# Side-chain swaps in a minibinder against a ParB/Sulfiredoxin domain-containing protein

The target was a bacterial ParB/Sulfiredoxin domain-containing protein.

Target sequence: MDGNTEDLQKFVPQVHFEQIPIKNLCSNQDYQRNLSIKHVQRAAANFDLYQINPVKVSRRDGINYVFNGQHTIEIVALVSGSRETPVWCMVYDDLVYTQEADIFANQMKYVKSLLPYEIFMANIEAGNDRELIIRDLVESYDLSITSSSRPGGICAVSTLINIYEKYGFHTLDRVLRLCVATWEGAPMSFSSNMLNAIARLDNAYGETMKDDTFKEKVGRVSVREISRTARERRAGSLGFAEALLLEYNKKSKYSLPFEKLYTHKTPKKREQSTEDESGQSSTPEGQLDLFSTDQNNAQALPNE

Starting binder: MSEKKKRLIAKLMSSLREIFRNRGMKVPEEIYQAIEALLSQMPEEIKDRKSDLILVTTIKQVKRILR

Computed backbone of the complex, before any changes:
């Protein structure tokens, strides 16, 4: 008898796959977290068949107890409009209640959460328009999106996404333009607080804040000095916005009134690009071909 | 031509003028013609994110040419 193969089977759980109608699943256990109705509705509105994982089921006394996949079941039921809809299940026939609860409590032990950078890069590879837009905008300033802070890099990907979603393309472009023009790509100038602060200023003042004045006035102080002033005033991006505004207003012909920073203002949707559904762009329709051999280059006229 | 296409063209022209002006240059007529030709071939219905993608891709390409 070859005991080596049998020894390896102790590392393989006794499970089989089975499709089970949702109506035949028991999903309310004392150890399970409460369903988030808001999460279920949001996921159903953005339903993605390939994000549906198999449901884990413990079959005890002829009853199918769900110990992983409660939200999945409700999402599928909502989208399909029926509890007759089957779901793929990993069925365990040899568990008792205390084992189910233990597995549930430890289910994330073997799962590494993705970092925001990793999620961003995966969305680039998937061709998602939002991430492509943000990447190309950053790259248009001779910067790159990086996993950590470094010269010529921006690592605050969640902040870039939030600015794009909340304020739109024009605000994100202006934020990057002002950072680059003012501090020439210094790594600390692309912090979450700095990016959000400039977005706040654009939202509050729009074109009454002038880019040339911002560069001239604010560029006289280092990012470190701005950060120190911000800490003395208040925490977060609002403190950074106040610090930037103080420098902008120094000896200015046209001081910007501080009270507009504190007015609760819904971001203008003049560039309503953030309302689009998430879309994958793998086609060239979003790209102009400026490298045609018949095309004259722009450097032919070097005047102002 | 749809209002969305008109807005995209206006945004492109505004962005390109600023890019060239910052380098002491004017936008060559050939670039205006290439943009008009390409956009005339596109569907009249352009989603906002697709509009942003066209805008930024063009800006990125032009900035790389002028580098």

All structures and binding effects described here were predicted by computation, and none was measured.

## Step 1: D48Y

With D48Y in place, the binder was predicted to underperform the parent sequence, here the starting design. Asp48, in the binder's third helix, had rested against target Ser273. The larger tyrosine met Gln272 and Asp276 instead, while the binder moved and its Leu53 lost touch with target Leu132. The new contacts may not have compensated for that movement, and the swap was dropped.

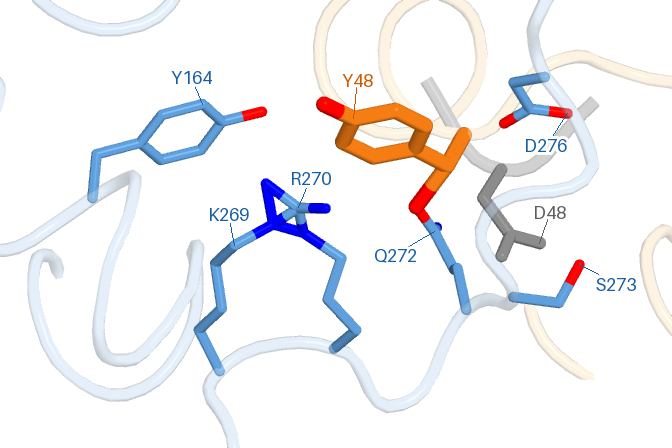
D48Y near target Gln272, Ser273 and Asp276, with the old side chain in gray, the new one in orange and target residues in blue. These views use one predicted model apiece and draw its polar contacts as dashes; the text counts only contacts that most of the models share.

## Step 2: T58I

The computed effect of T58I on binding was neutral. Thr58, in the fourth helix, had lain against target Leu288. Although isoleucine might suit such a nonpolar neighbor, the binder docked differently and Ile58 found no lasting partner. Threonine was retained.

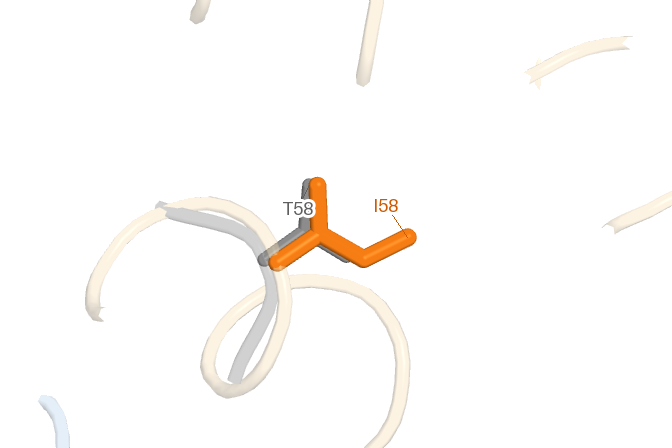
T58I, with the old binder overlaid on the new pose and no target residue near enough to show.

## Step 3: F20M

Given F20M, the binder was expected to bind the target better. Neither phenylalanine nor methionine at this first-helix position made a persistent target contact, so direct interactions did not explain the gain. The binder adopted a different pose, perhaps because the flexible methionine let its helices settle differently. This variant became the parent sequence.

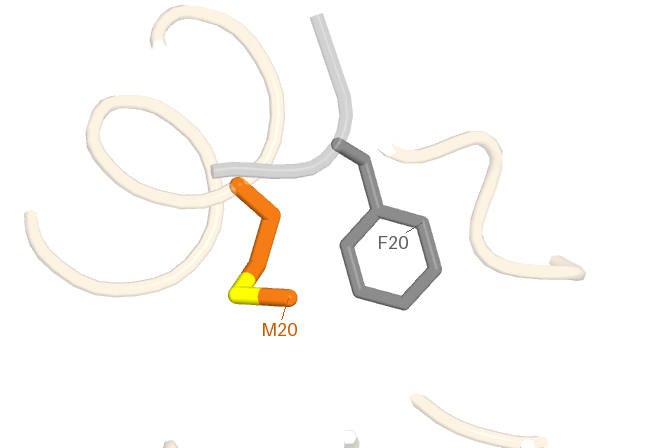
F20M, with the old binder superimposed on the new pose and no target residue within drawing range.

## Step 4: K50R+D52I

K50R+D52I was predicted to reduce affinity sharply. In the loop before the binder's fourth helix, Arg50 preserved the salt bridge that lysine had made with target Asp129. Just inside that helix, Ile52 still touched target Ile133 and Phe169 but could not reproduce the aspartate's hydrogen bond to Tyr164. Binder Ile19 and Ile59 also parted from target His170 and Phe169, respectively. The missing hydrogen bond was a plausible cause, though the pairing left the blame uncertain. Both swaps were discarded.

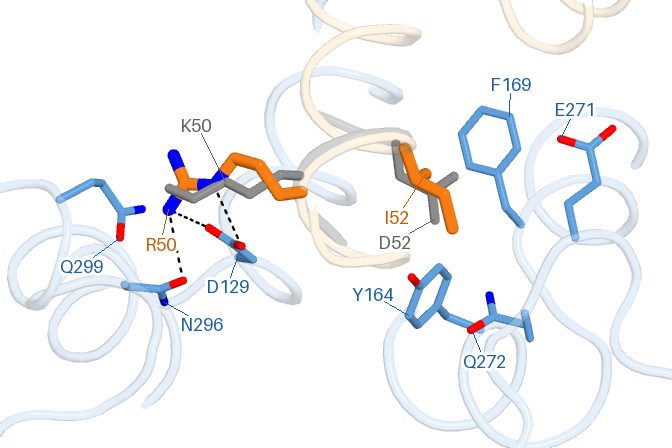
K50R+D52I, with target residues including Asp129, Tyr164 and Phe169.

## Step 5: K11S

With K11S, the modelled binder appeared to match the parent sequence. Lys11, in the first helix, had only grazed target Glu271, and the short serine had no regular partner. So marginal a contact seemed to contribute little. Lysine stayed.

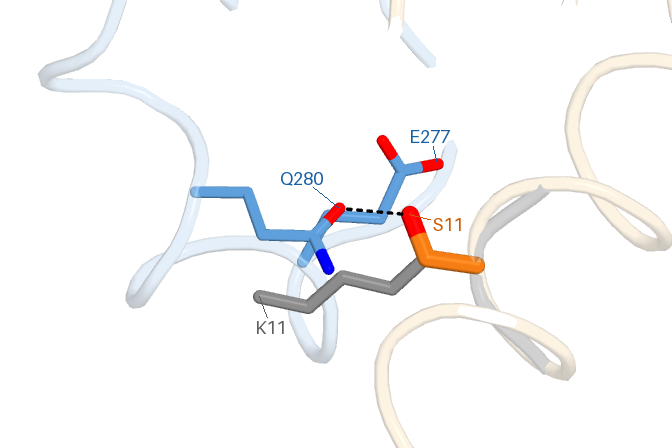
K11S, with the old binder overlaid on the new pose, near target Glu277 and Gln280.

## Step 6: V56L

The predicted effect of V56L was strongly detrimental. Val56, in the fourth helix, had nestled among target Asp136, Leu137 and Phe169. Leucine reached Ile133 as well, but the binder shifted: its Ile59 left target Phe169, and its Lys60 lost both a salt bridge to Glu139 and contact with Ser140. The longer side chain probably fitted this site poorly and displaced its neighbors. The swap was rejected.

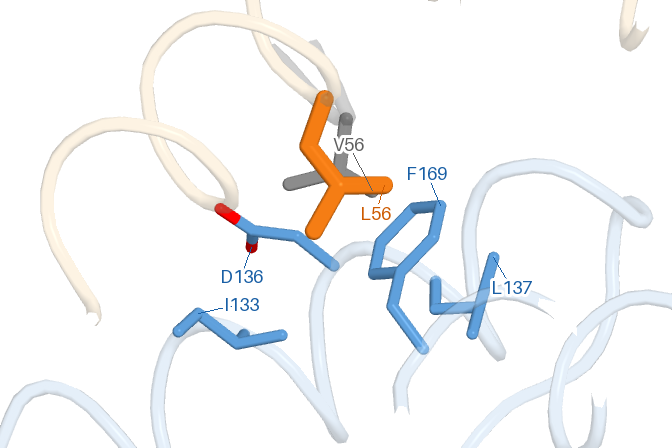
V56L among target Ile133, Asp136, Leu137 and Phe169.

## Step 7: R49K+R67E

Given R49K+R67E, the binder was expected to bind about as well as before. Arg49, in the third helix, had paired with target Glu165 while lying against the like-charged Arg130, whereas lysine merely brushed Asp276 and Gln280. At the binder's C-terminus, Glu67 replaced a salt bridge to target Asp142 with a like-charge encounter. These peripheral ion pairs seemed dispensable, although opposing effects could have cancelled. Neither swap was kept.

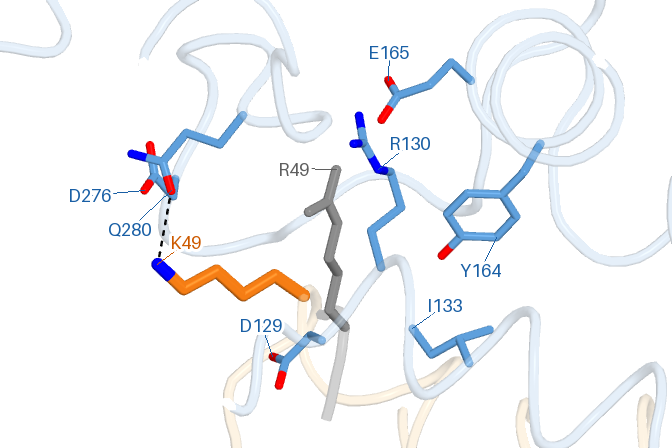
R49K, with target residues including Arg130, Glu165, Asp276 and Gln280.

## Step 8: L53M

L53M was computed to be affinity-neutral. Leu53, in the fourth helix, had leaned on target Leu132 and Ile133. Methionine, similarly nonpolar, kept these partners and extended to Asp129, while binder Lys50 no longer lay as closely against that aspartate and Ile59 left target Phe169. Gains and losses may have balanced, and leucine remained.

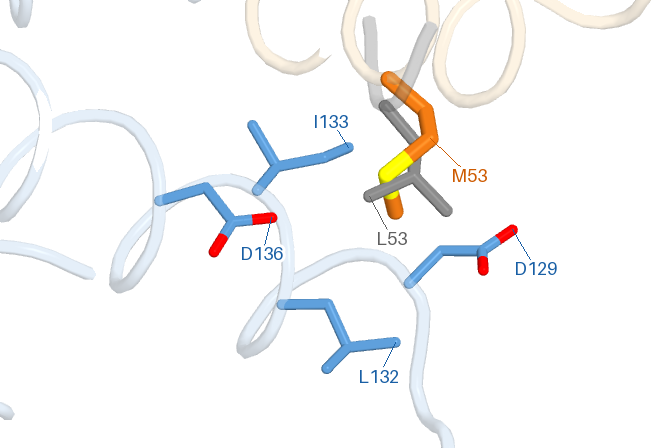
L53M beside target Asp129, Leu132, Ile133 and Asp136.

## Step 9: K47L+S51P

With K47L+S51P in place, the binder was predicted to outbind the parent sequence. Position 47, in the third helix, had no sustained target contact before or after. Ser51 had none either, but Pro51 settled against target Gln272. Binder Lys11 also gained a hydrogen bond to the backbone of target Glu271, and Val56 reached Ile133, although Leu53 left Leu132.

Proline often suits the first turn of a helix and may have steadied the start of the fourth, but neither swap was tested alone. Both joined F20M in the new parent sequence.

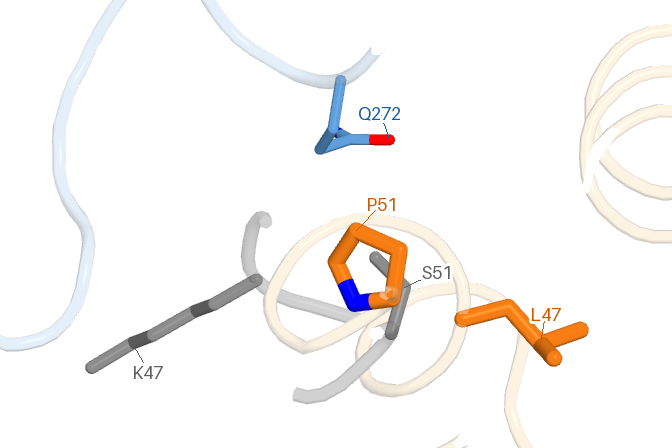
K47L+S51P, shown with target Gln272.

## Step 10: A37D

A37D had a neutral effect on predicted binding. This second-helix position stayed clear of the target with either residue, which probably explained why the added charge was tolerated. A new contact between binder Asp48 and target Thr274 brought no evident benefit, and alanine was kept.

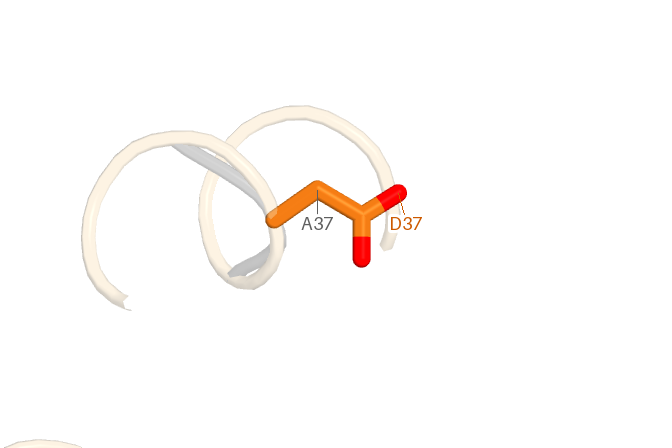
A37D, with the old binder overlaid on the new pose and no target residue close enough to appear.

## Step 11: S15Q+I59K

Given S15Q+I59K, the binder was expected to bind the target worse. In the first helix, Gln15 touched target His170 but lacked serine's hydrogen bond to it. In the fourth, Lys59 gave up isoleucine's nonpolar contact with target Phe169 for hydrogen bonds to Ser140 and Tyr141 and a salt bridge to Asp173.

Binder Arg23 meanwhile lost its side-chain hydrogen bonds to Ser140 and Tyr141, suggesting that the lysine competed for partners already engaged. Either swap could have caused the decline, and both were dropped.

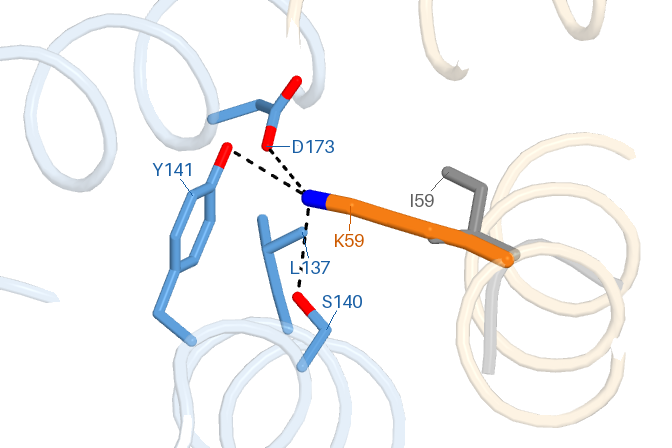
I59K, with the old binder superimposed on the new pose, near target Ser140, Tyr141 and Asp173.

## Step 12: K11E

K11E was predicted to leave affinity about the same. Lys11 now touched target Glu271 and hydrogen-bonded to its backbone, and glutamate did neither. Together with the serine result, this tolerance of charge reversal suggested that position 11 mattered little. The parent sequence was unchanged.

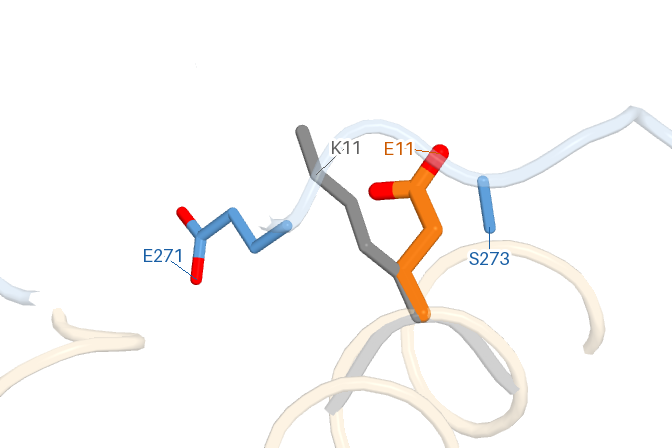
K11E, with the old binder overlaid on the new pose, near target Glu271 and Ser273.

## Step 13: L53K

With L53K, the binder appeared in the model to equal the parent sequence. Lysine kept leucine's contact with target Ile133 and added a salt bridge to Asp136. Its hydrocarbon stem could plausibly stand in for leucine, as methionine had, while the charge may have added little because binder Lys60 already paired with Asp136. The swap was not adopted.

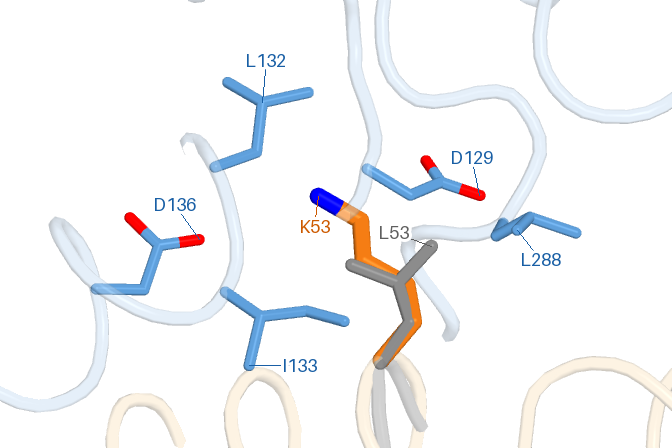
L53K, with the old binder overlaid on the new pose, near target Leu132, Ile133 and Asp136.

## Step 14: V56L

The computed effect of V56L on the current parent sequence was severely detrimental. Leucine touched the same target residues as valine: Ile133, Asp136, Leu137 and Phe169. Yet binder Lys60 again lost its salt bridge to target Glu139, and Ile19 came away from Phe169 and His170. The repeated penalty pointed to a strict limit on size or shape, and valine stayed.

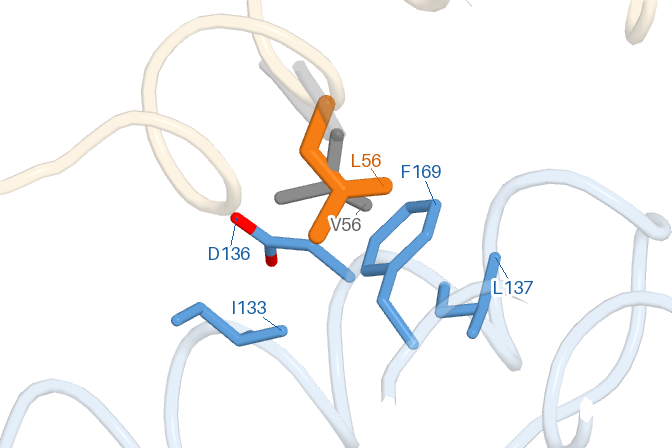
V56L in the Pro51-containing binder, surrounded by target Ile133, Asp136, Leu137 and Phe169.

## Step 15: N22V+R49P

Given N22V+R49P, the binder was expected to bind less well. Val22, in the first helix, lay against target Arg177 as asparagine had. Arg49 by now had no stable target partner, and proline only skimmed Glu275. Elsewhere, binder Ser15 lost its hydrogen bond to target His170, and Val56 left Ile133. Proline may have strained the third helix, or valine, a mediocre helix former, may have disturbed the first. Neither was carried forward.

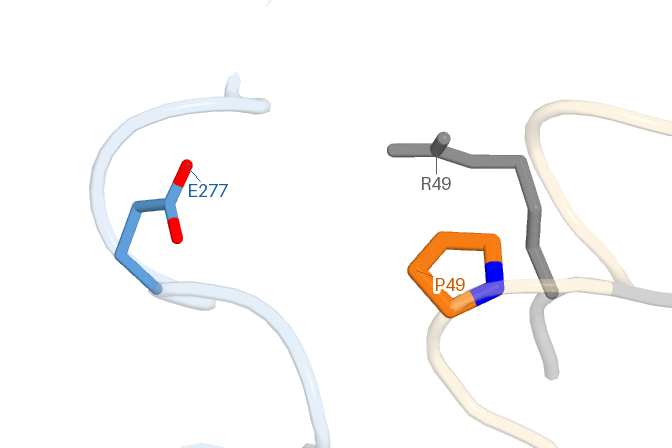
R49P, shown with target Glu277.

## Step 16: D52T

D52T was predicted to be affinity-reducing. Threonine kept the contacts with target Ile133 and Phe169 but lost Tyr164, hydrogen bond included. Binder Lys11 and Ser15 also lost their hydrogen bonds to target Glu271 and His170, respectively. Since Ile52 had likewise let go of Tyr164, this single swap supported the inference that the aspartate's carboxylate helped position the binder. Asp52 was retained.

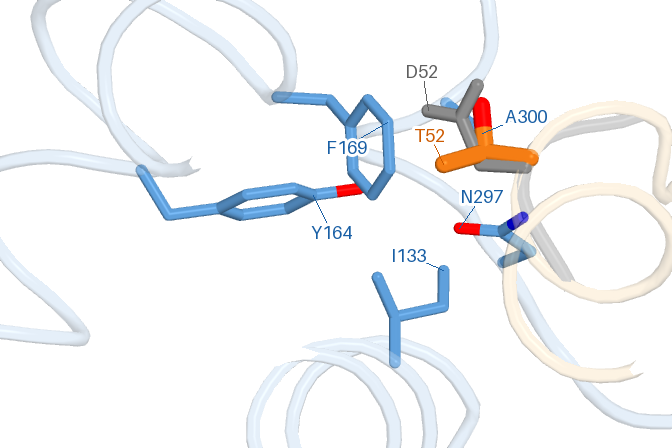
D52T, with the old binder superimposed on the new pose, near target Ile133, Tyr164 and Phe169.

## Step 17: E18Y+I19V

With E18Y+I19V in place, the binder was predicted to perform much like the parent sequence. In the first helix, Glu18 had sat near the like-charged target Glu207. Tyrosine hydrogen-bonded to that residue and lay against His170. The smaller Val19, however, only brushed target Phe169, His170 and Asp173, where isoleucine had rested firmly on the first two, and binder Ser15 lost its hydrogen bond to His170. Better electrostatics may have offset looser packing. Neither swap was kept.

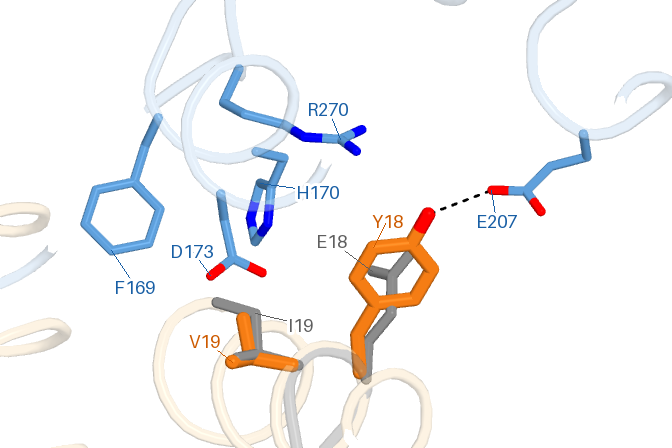
E18Y+I19V, with the old binder overlaid on the new pose, near target Phe169, His170, Asp173 and Glu207.

## The final design

The best design carried F20M+K47L+S51P. It was predicted to bind far better than the starting binder, and its interface was modelled with confidence.

Final binder: MSEKKKRLIAKLMSSLREIMRNRGMKVPEEIYQAIEALLSQMPEEILDRKPDLILVTTIKQVKRILR

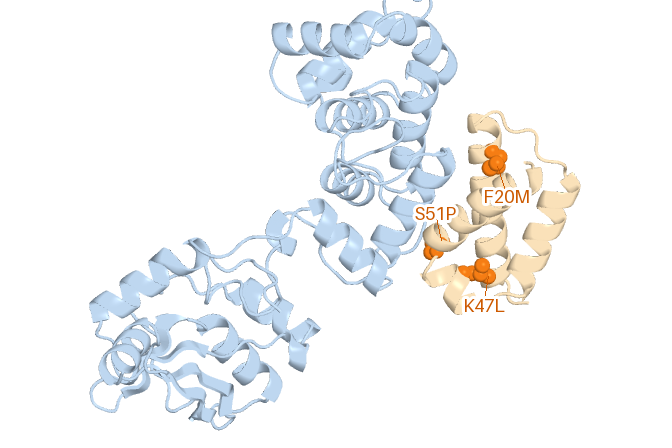
The final complex, with the target in pale blue, the binder in pale orange and the side chains that differ from the start as orange spheres.

## What the predictions favored

The predictions favored a binder whose first and fourth helices covered the target's nonpolar patch of Ile133, Leu137 and Phe169. The clearest preferences were for a compact valine at binder position 56 and an aspartate at 52 to hydrogen-bond with target Tyr164. Nonpolar Ile19, Leu55 and Ile59 gathered around Phe169, although none was varied alone.

Around this patch, the modelled binder met target acids with basic side chains: Lys50 with Asp129, Lys60 with Asp136 and Glu139, Lys63 with Asp142, and Arg23 with Asp173. Arg23 also hydrogen-bonded to target Ser140 and Tyr141, as binder Ser15 did to His170. These pairings were not tested in isolation. Met20 was favored despite lying off the interface, as were Leu47 and Pro51 together, while positions 11, 37 and 53 tolerated the swaps tried.

The predictions argued against leucine at 56, the loss of aspartate at 52, tyrosine at 48, and the combinations S15Q+I59K and N22V+R49P. A new contact at the swapped position offered little predicted benefit when it came with the loss of established ones.